The target was small ubiquitin-related modifier (SUMO), with the sequence: MSEEKPKEGVKTENDHINLKVAGQDGSVVQFKIKRHTPLSKLMKAYCERQGLSMRQIRFRFDGQPISETDTPAQLEMEDEDTIDVFQQQTGGVRGGQLPLGCSP

The starting binder was a nanobody, numbered sequentially along its chain: QVQLQESGGGLVQAGESLRLSCAASGGTVSDYDMGWFRQAPGKEREFVASIDKDIMYTYAMDFVKGRFTISRDNSKNTLYLQMNSLKPEDTAVYYCAASSDVEDPYDPEEYDYWGQGTQVTVSS

All structures and outcomes were predicted by computation, and none was measured experimentally.

The first candidate changed binder aspartate 33 to glutamine, lysine 53 to glutamine and tyrosine 59 to methionine. The predicted verdict was an impaired binder. Asp33, in CDR1, had formed a salt bridge with target Lys41, and Tyr59, in CDR2, had rested against target Glu48. The variant could not be placed reliably, but losing these contacts may have outweighed any relief of repulsion between binder Lys53 and target Lys41.

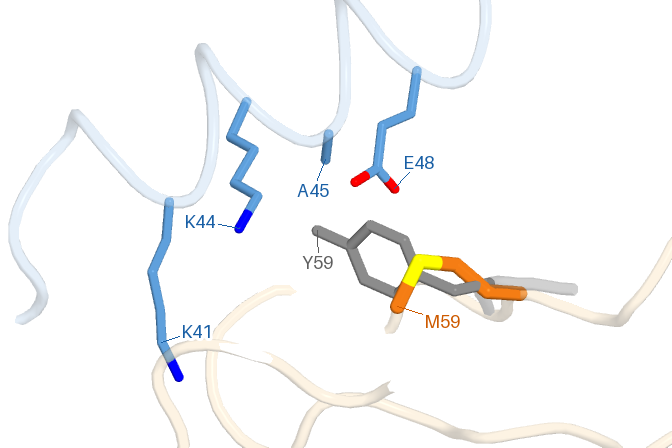
Tyrosine 59 to methionine, with the old side chain gray, the new one orange, and target Lys41, Lys44, Ala45 and Glu48 blue. Only one of the repeated predictions is pictured each time, with dashes for its possible hydrogen bonds; some don't hold up in repeat predictions, and the text doesn't count them.

With lysine 53 to arginine, tyrosine 59 to aspartate and tyrosine 106 to leucine, the binder's modelled hold loosened. No dependable structure emerged. Arginine kept a positive charge near target Lys41, while aspartate may have been repelled by target Glu48, which CDR3 Tyr106 had only grazed.

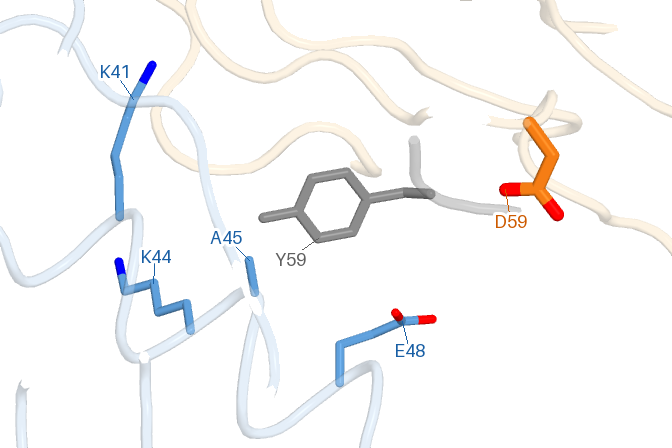
Tyrosine 59 to aspartate, overlaid on the earlier pose near target Lys44 and Glu48.

Changing binder aspartate 52 to tyrosine and tyrosine 57 to threonine was expected to weaken binding. Asp52 had paired with target Lys41. Tyr57 had lain against the target's strand residue Phe31 and helix residues Ala45, Glu48 and Arg49, hydrogen bonding to Glu48 and the Arg49 backbone. The new geometry was uncertain, but tyrosine lacks aspartate's charge, and threonine was probably too short to span strand and helix.

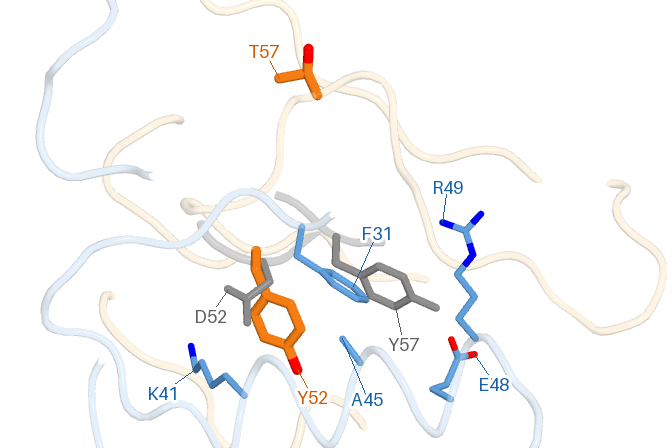
Tyrosine 57 to threonine and aspartate 52 to tyrosine, overlaid on the earlier pose near target Phe31, Lys41 and Arg49.

Predicted affinity decreased after the binder edits aspartate 33 to tyrosine and aspartate 54 to tyrosine. Both carboxylates had formed salt bridges with target Lys41, and Asp54 had also engaged target Lys34, by charge and backbone, and touched Thr37. Although the new contacts were unclear, neutral rings seemed poor partners for these lysines.

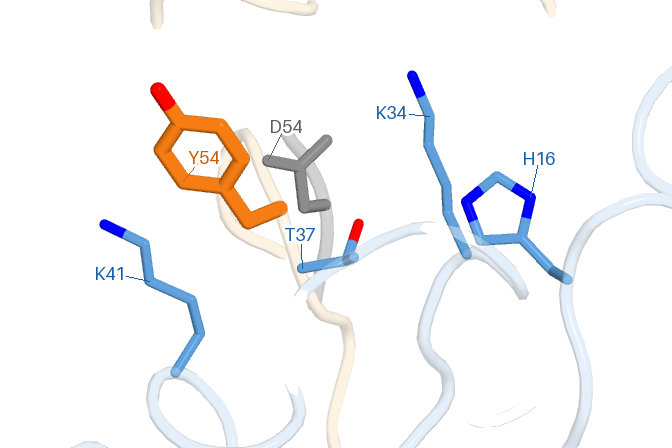
Aspartate 54 to tyrosine beside target Lys34, Thr37 and Lys41.

For aspartate 52 to tryptophan with methionine 56 to histidine, computed binding stayed about level with the working design, still the starting nanobody, and neither edit was kept. Binder Met56 had leaned on target His16 and Lys32. Without a trustworthy pose, it remained open whether the salt bridge from binder Asp52 was dispensable or its loss was compensated.

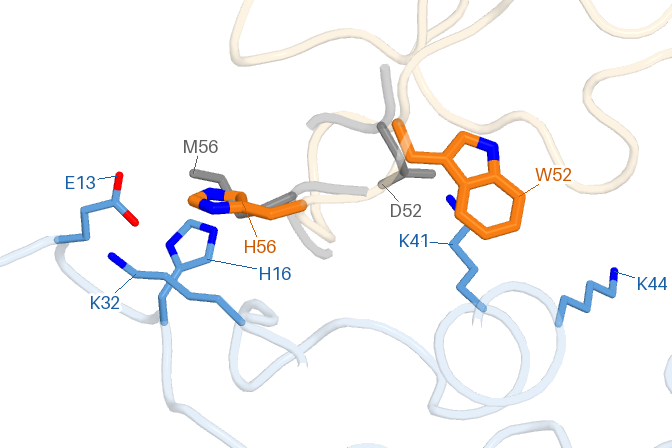
Methionine 56 to histidine and aspartate 52 to tryptophan beside target His16, Lys32 and Lys41.

Tyrosine 57 to asparagine, made alone, gave a binder predicted to be impaired. Asparagine can form hydrogen bonds but offers little surface to target Phe31 and the neighbouring helix. Its placement was unresolved, yet the result suggested that the large ring mattered.

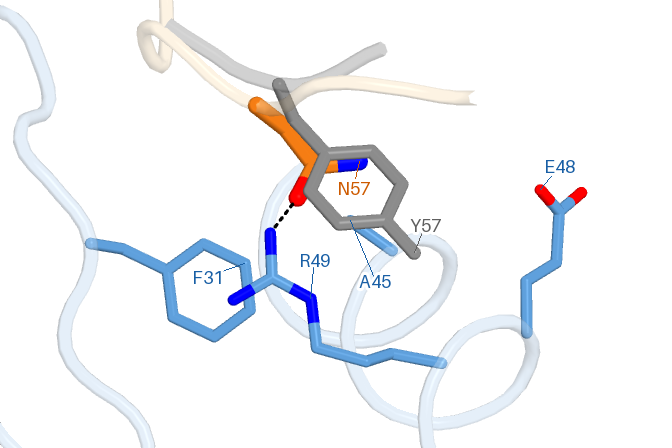
Tyrosine 57 to asparagine among target Phe31, Ala45, Glu48 and Arg49.

With aspartate 52 to lysine and tyrosine 57 to arginine, the binder's predicted grip slackened. The edits removed a salt bridge and an aromatic ring, and no convincing complex was obtained. The added positive charges were plausibly unwelcome beside target Lys41 and Arg49.

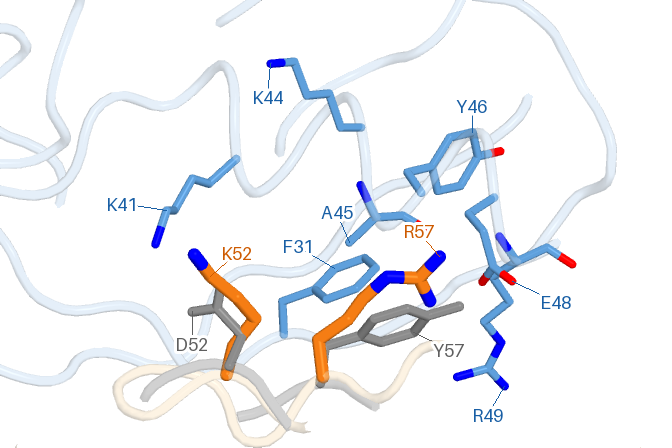
Tyrosine 57 to arginine and aspartate 52 to lysine, overlaid on the earlier pose near target Phe31, Lys41 and Arg49.

Changing binder threonine 58 to glutamate, tyrosine 59 to glutamate and tyrosine 106 to histidine was expected to make binding weaker. Thr58 had made no consistent contact, whereas both tyrosines had bordered target Glu48. An acid at position 59 may again have repelled that glutamate, although the pose was doubtful and the edit was not isolated.

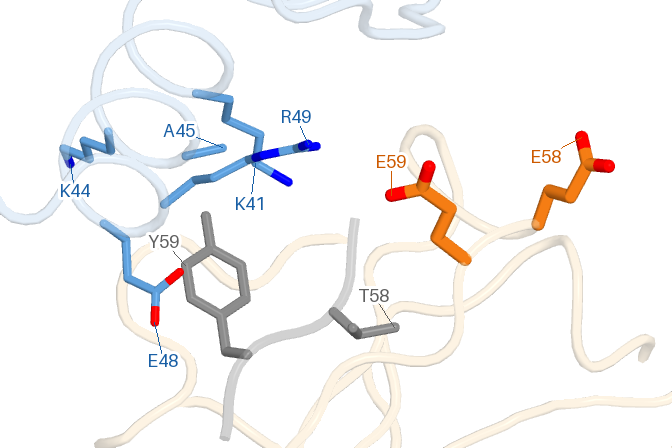
Tyrosine 59 to glutamate and threonine 58 to glutamate, overlaid on the earlier pose near target Glu48 and Arg49.

Following methionine 56 to aspartate, the binder's predicted affinity increased greatly, and this candidate became the working design. Where methionine had rested on target His16 and Lys32, aspartate lay against Phe31 and Lys32. It formed a backbone-to-backbone hydrogen bond with target Lys32, whose backbone its side chain also engaged. Binder Lys53 gained a backbone hydrogen bond to target Lys34, while binder Ile55 lost its packing against target Lys41 and binder Tyr57 its hydrogen bond to target Glu48. The short polar residue apparently let CDR2 settle along the target strand.

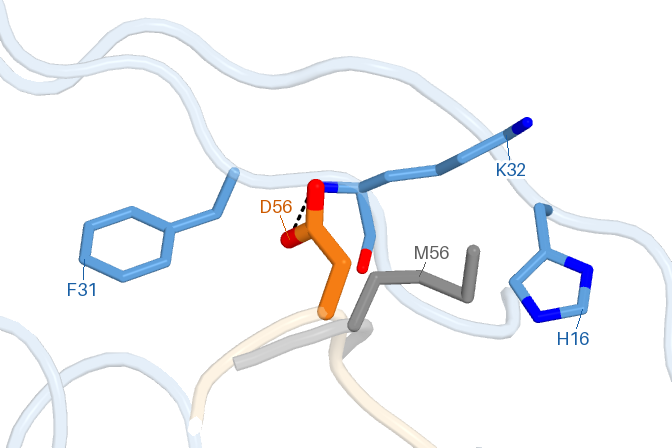
Methionine 56 to aspartate beside target His16, Phe31 and Lys32.

For binder aspartate 52 to proline, valine 102 to threonine and glutamate 103 to glycine, computed binding improved on the working design, and all three were carried forward. Pro52 gave up the salt bridge to target Lys41, which Thr102, like the valine before it, only brushed. In CDR3, Gly103 turned a marginal contact with target Lys44 into a backbone hydrogen bond. Binder Asp54 gained a hydrogen bond to target Thr37 but lost its salt bridge to Lys34, and the hydrogen bonds from binder Lys53 and Tyr57 to target Lys34 and Arg49, respectively, disappeared. Proline may have stiffened CDR2 while glycine freed CDR3, but no single edit could be credited.

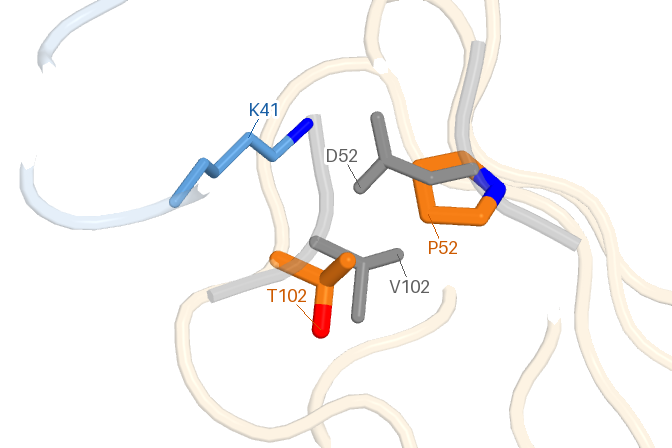
Aspartate 52 to proline and valine 102 to threonine beside target Lys41.

The next candidate changed aspartate 56 to proline, threonine 58 to proline and tyrosine 106 to arginine. The prediction was a severely impaired binder, with no reliable pose. Proline lacks an amide hydrogen and could have disrupted the backbone pairing between binder position 56 and target Lys32. Binder Tyr106, which by then lay against target Glu48 and hydrogen bonded to it, was also lost.

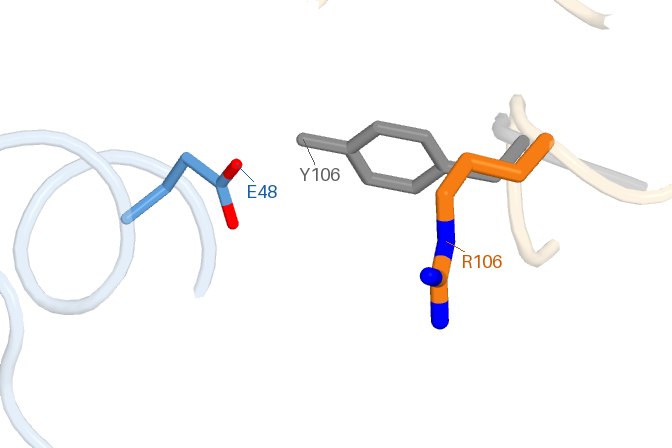
Tyrosine 106 to arginine, overlaid on the earlier pose near target Glu48.

With proline 52 to glutamine, lysine 53 to tyrosine and aspartate 54 to histidine, the binder's modelled hold loosened sharply. The first two residues had scarcely met the target, whereas Asp54 had engaged target Lys34, Thr37 and Lys41, linking strand, loop and helix. Its loss was a likely cause, though the variant's own contacts could not be established.

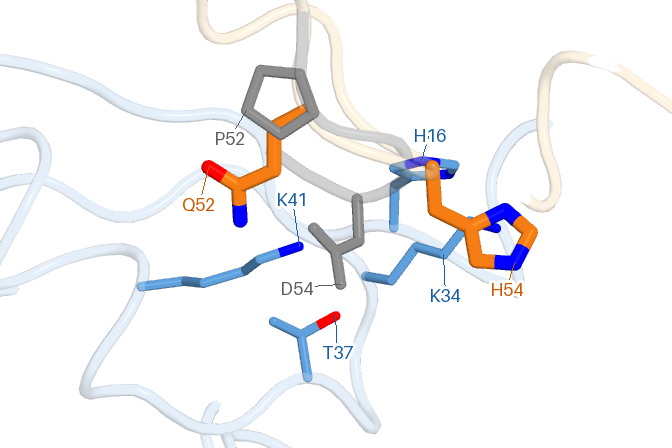
Aspartate 54 to histidine and proline 52 to glutamine, overlaid on the earlier pose near target Lys34, Thr37 and Lys41.

Changing binder tyrosine 57 to serine and tyrosine 106 to glycine was expected to make binding far weaker. Both rings had covered the target helix around Glu48, with Tyr57 also reaching target Phe31. The complex was poorly defined, but such small replacements presumably left that surface bare.

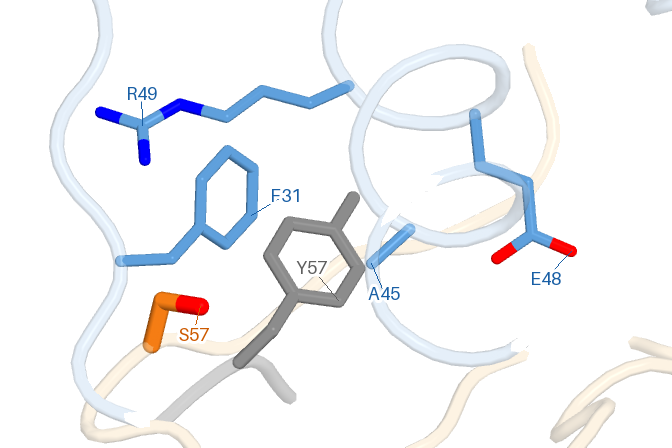
Tyrosine 57 to serine among target Phe31, Ala45, Glu48 and Arg49.

Predicted affinity fell steeply after the binder edits aspartate 54 to glutamate and isoleucine 55 to tyrosine. Ile55 had nestled among the target's hydrophobic Phe31, Ile33 and Leu42. Since charge was preserved and both side chains grew, poor fit at either position was a reasonable inference, though no credible structure confirmed it.

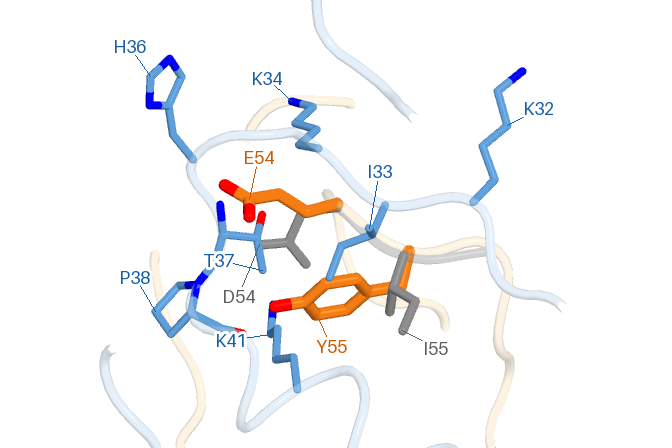
Isoleucine 55 to tyrosine and aspartate 54 to glutamate, overlaid on the earlier pose near target Ile33, Lys34 and Lys41.

For binder tyrosine 57 to phenylalanine, computed binding was essentially unchanged, and the working design kept tyrosine. Phenylalanine preserved the contacts with target Phe31, Ala45, Glu48 and Arg49, although binder Tyr106 no longer packed against Glu48. Set beside the asparagine result, this suggested that the ring mattered more than its hydroxyl.

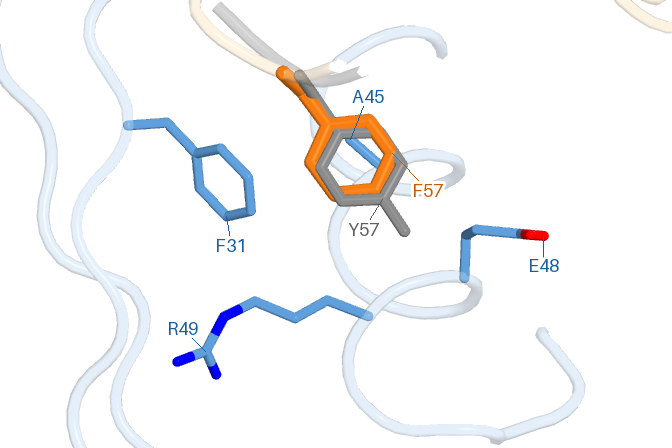
Tyrosine 57 to phenylalanine among target Phe31, Ala45, Glu48 and Arg49.

Isoleucine 55 to asparagine yielded a binder predicted to be greatly impaired. The variant could not be positioned with confidence. Because the two side chains are similar in size, the likely penalty lay in bringing a polar amide against target Phe31, Ile33 and Leu42, whose side chains offer no hydrogen bonds.

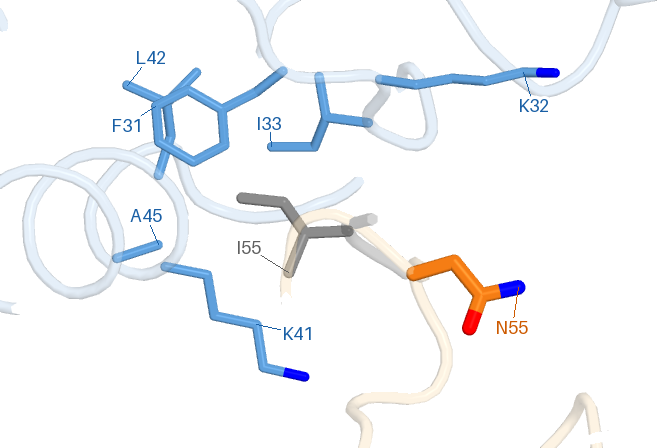
Isoleucine 55 to asparagine, overlaid on the earlier pose near target Phe31, Ile33 and Leu42.

With lysine 53 to histidine and threonine 58 to isoleucine, the binder's predicted hold tightened, and both edits were kept. Lys53 had only skirted target Lys34 and Lys41, whereas His53 hydrogen bonded to Lys34 and, being largely neutral, probably eased repulsion. Ile58, like threonine, made no persistent target contact, but an indirect contribution could not be excluded.

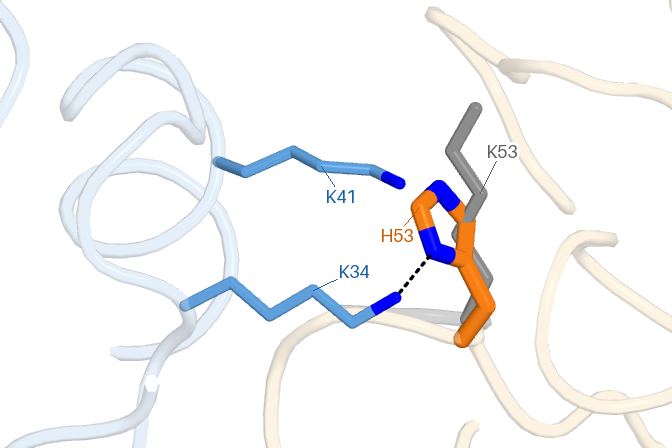
Lysine 53 to histidine beside target Lys34 and Lys41.

This candidate was the best overall, predicted to bind far better than the starting nanobody and with a confidently modelled interface. It carried Pro52, His53, Asp56, Ile58, Thr102 and Gly103: QVQLQESGGGLVQAGESLRLSCAASGGTVSDYDMGWFRQAPGKEREFVASIPHDIDYIYAMDFVKGRFTISRDNSKNTLYLQMNSLKPEDTAVYYCAASSDTGDPYDPEEYDYWGQGTQVTVSS

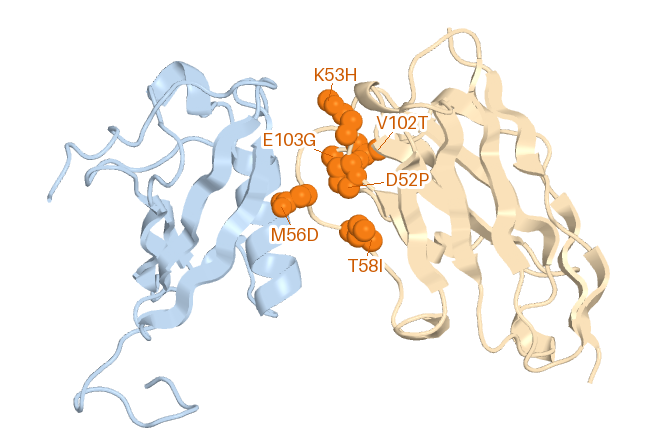
The final complex, with the target pale blue, the binder pale orange and side chains differing from the start as orange spheres.

Taken together, the predictions favored an interface carried by binder positions 54 to 57. They preferred aspartate at 54 for target Lys34, Thr37 and Lys41; a compact hydrophobic residue at 55 for target Phe31, Ile33 and Leu42; aspartate at 56 for the backbone of target Lys32; and an aromatic ring at 57 between strand and helix. Around this core, and on less direct evidence, binder Asp33 and Asp101 complemented target Lys41, binder His53 and Gly103 hydrogen bonded to target Lys34 and Lys44, respectively, and binder Tyr59 and Tyr106 covered target Glu48.

The predictions argued most directly against a polar residue at binder position 55 and a small one at 57. Combined edits also cautioned against larger residues at 54, prolines at 56 and 58, acids at 59, and added positive charge facing the target's basic residues.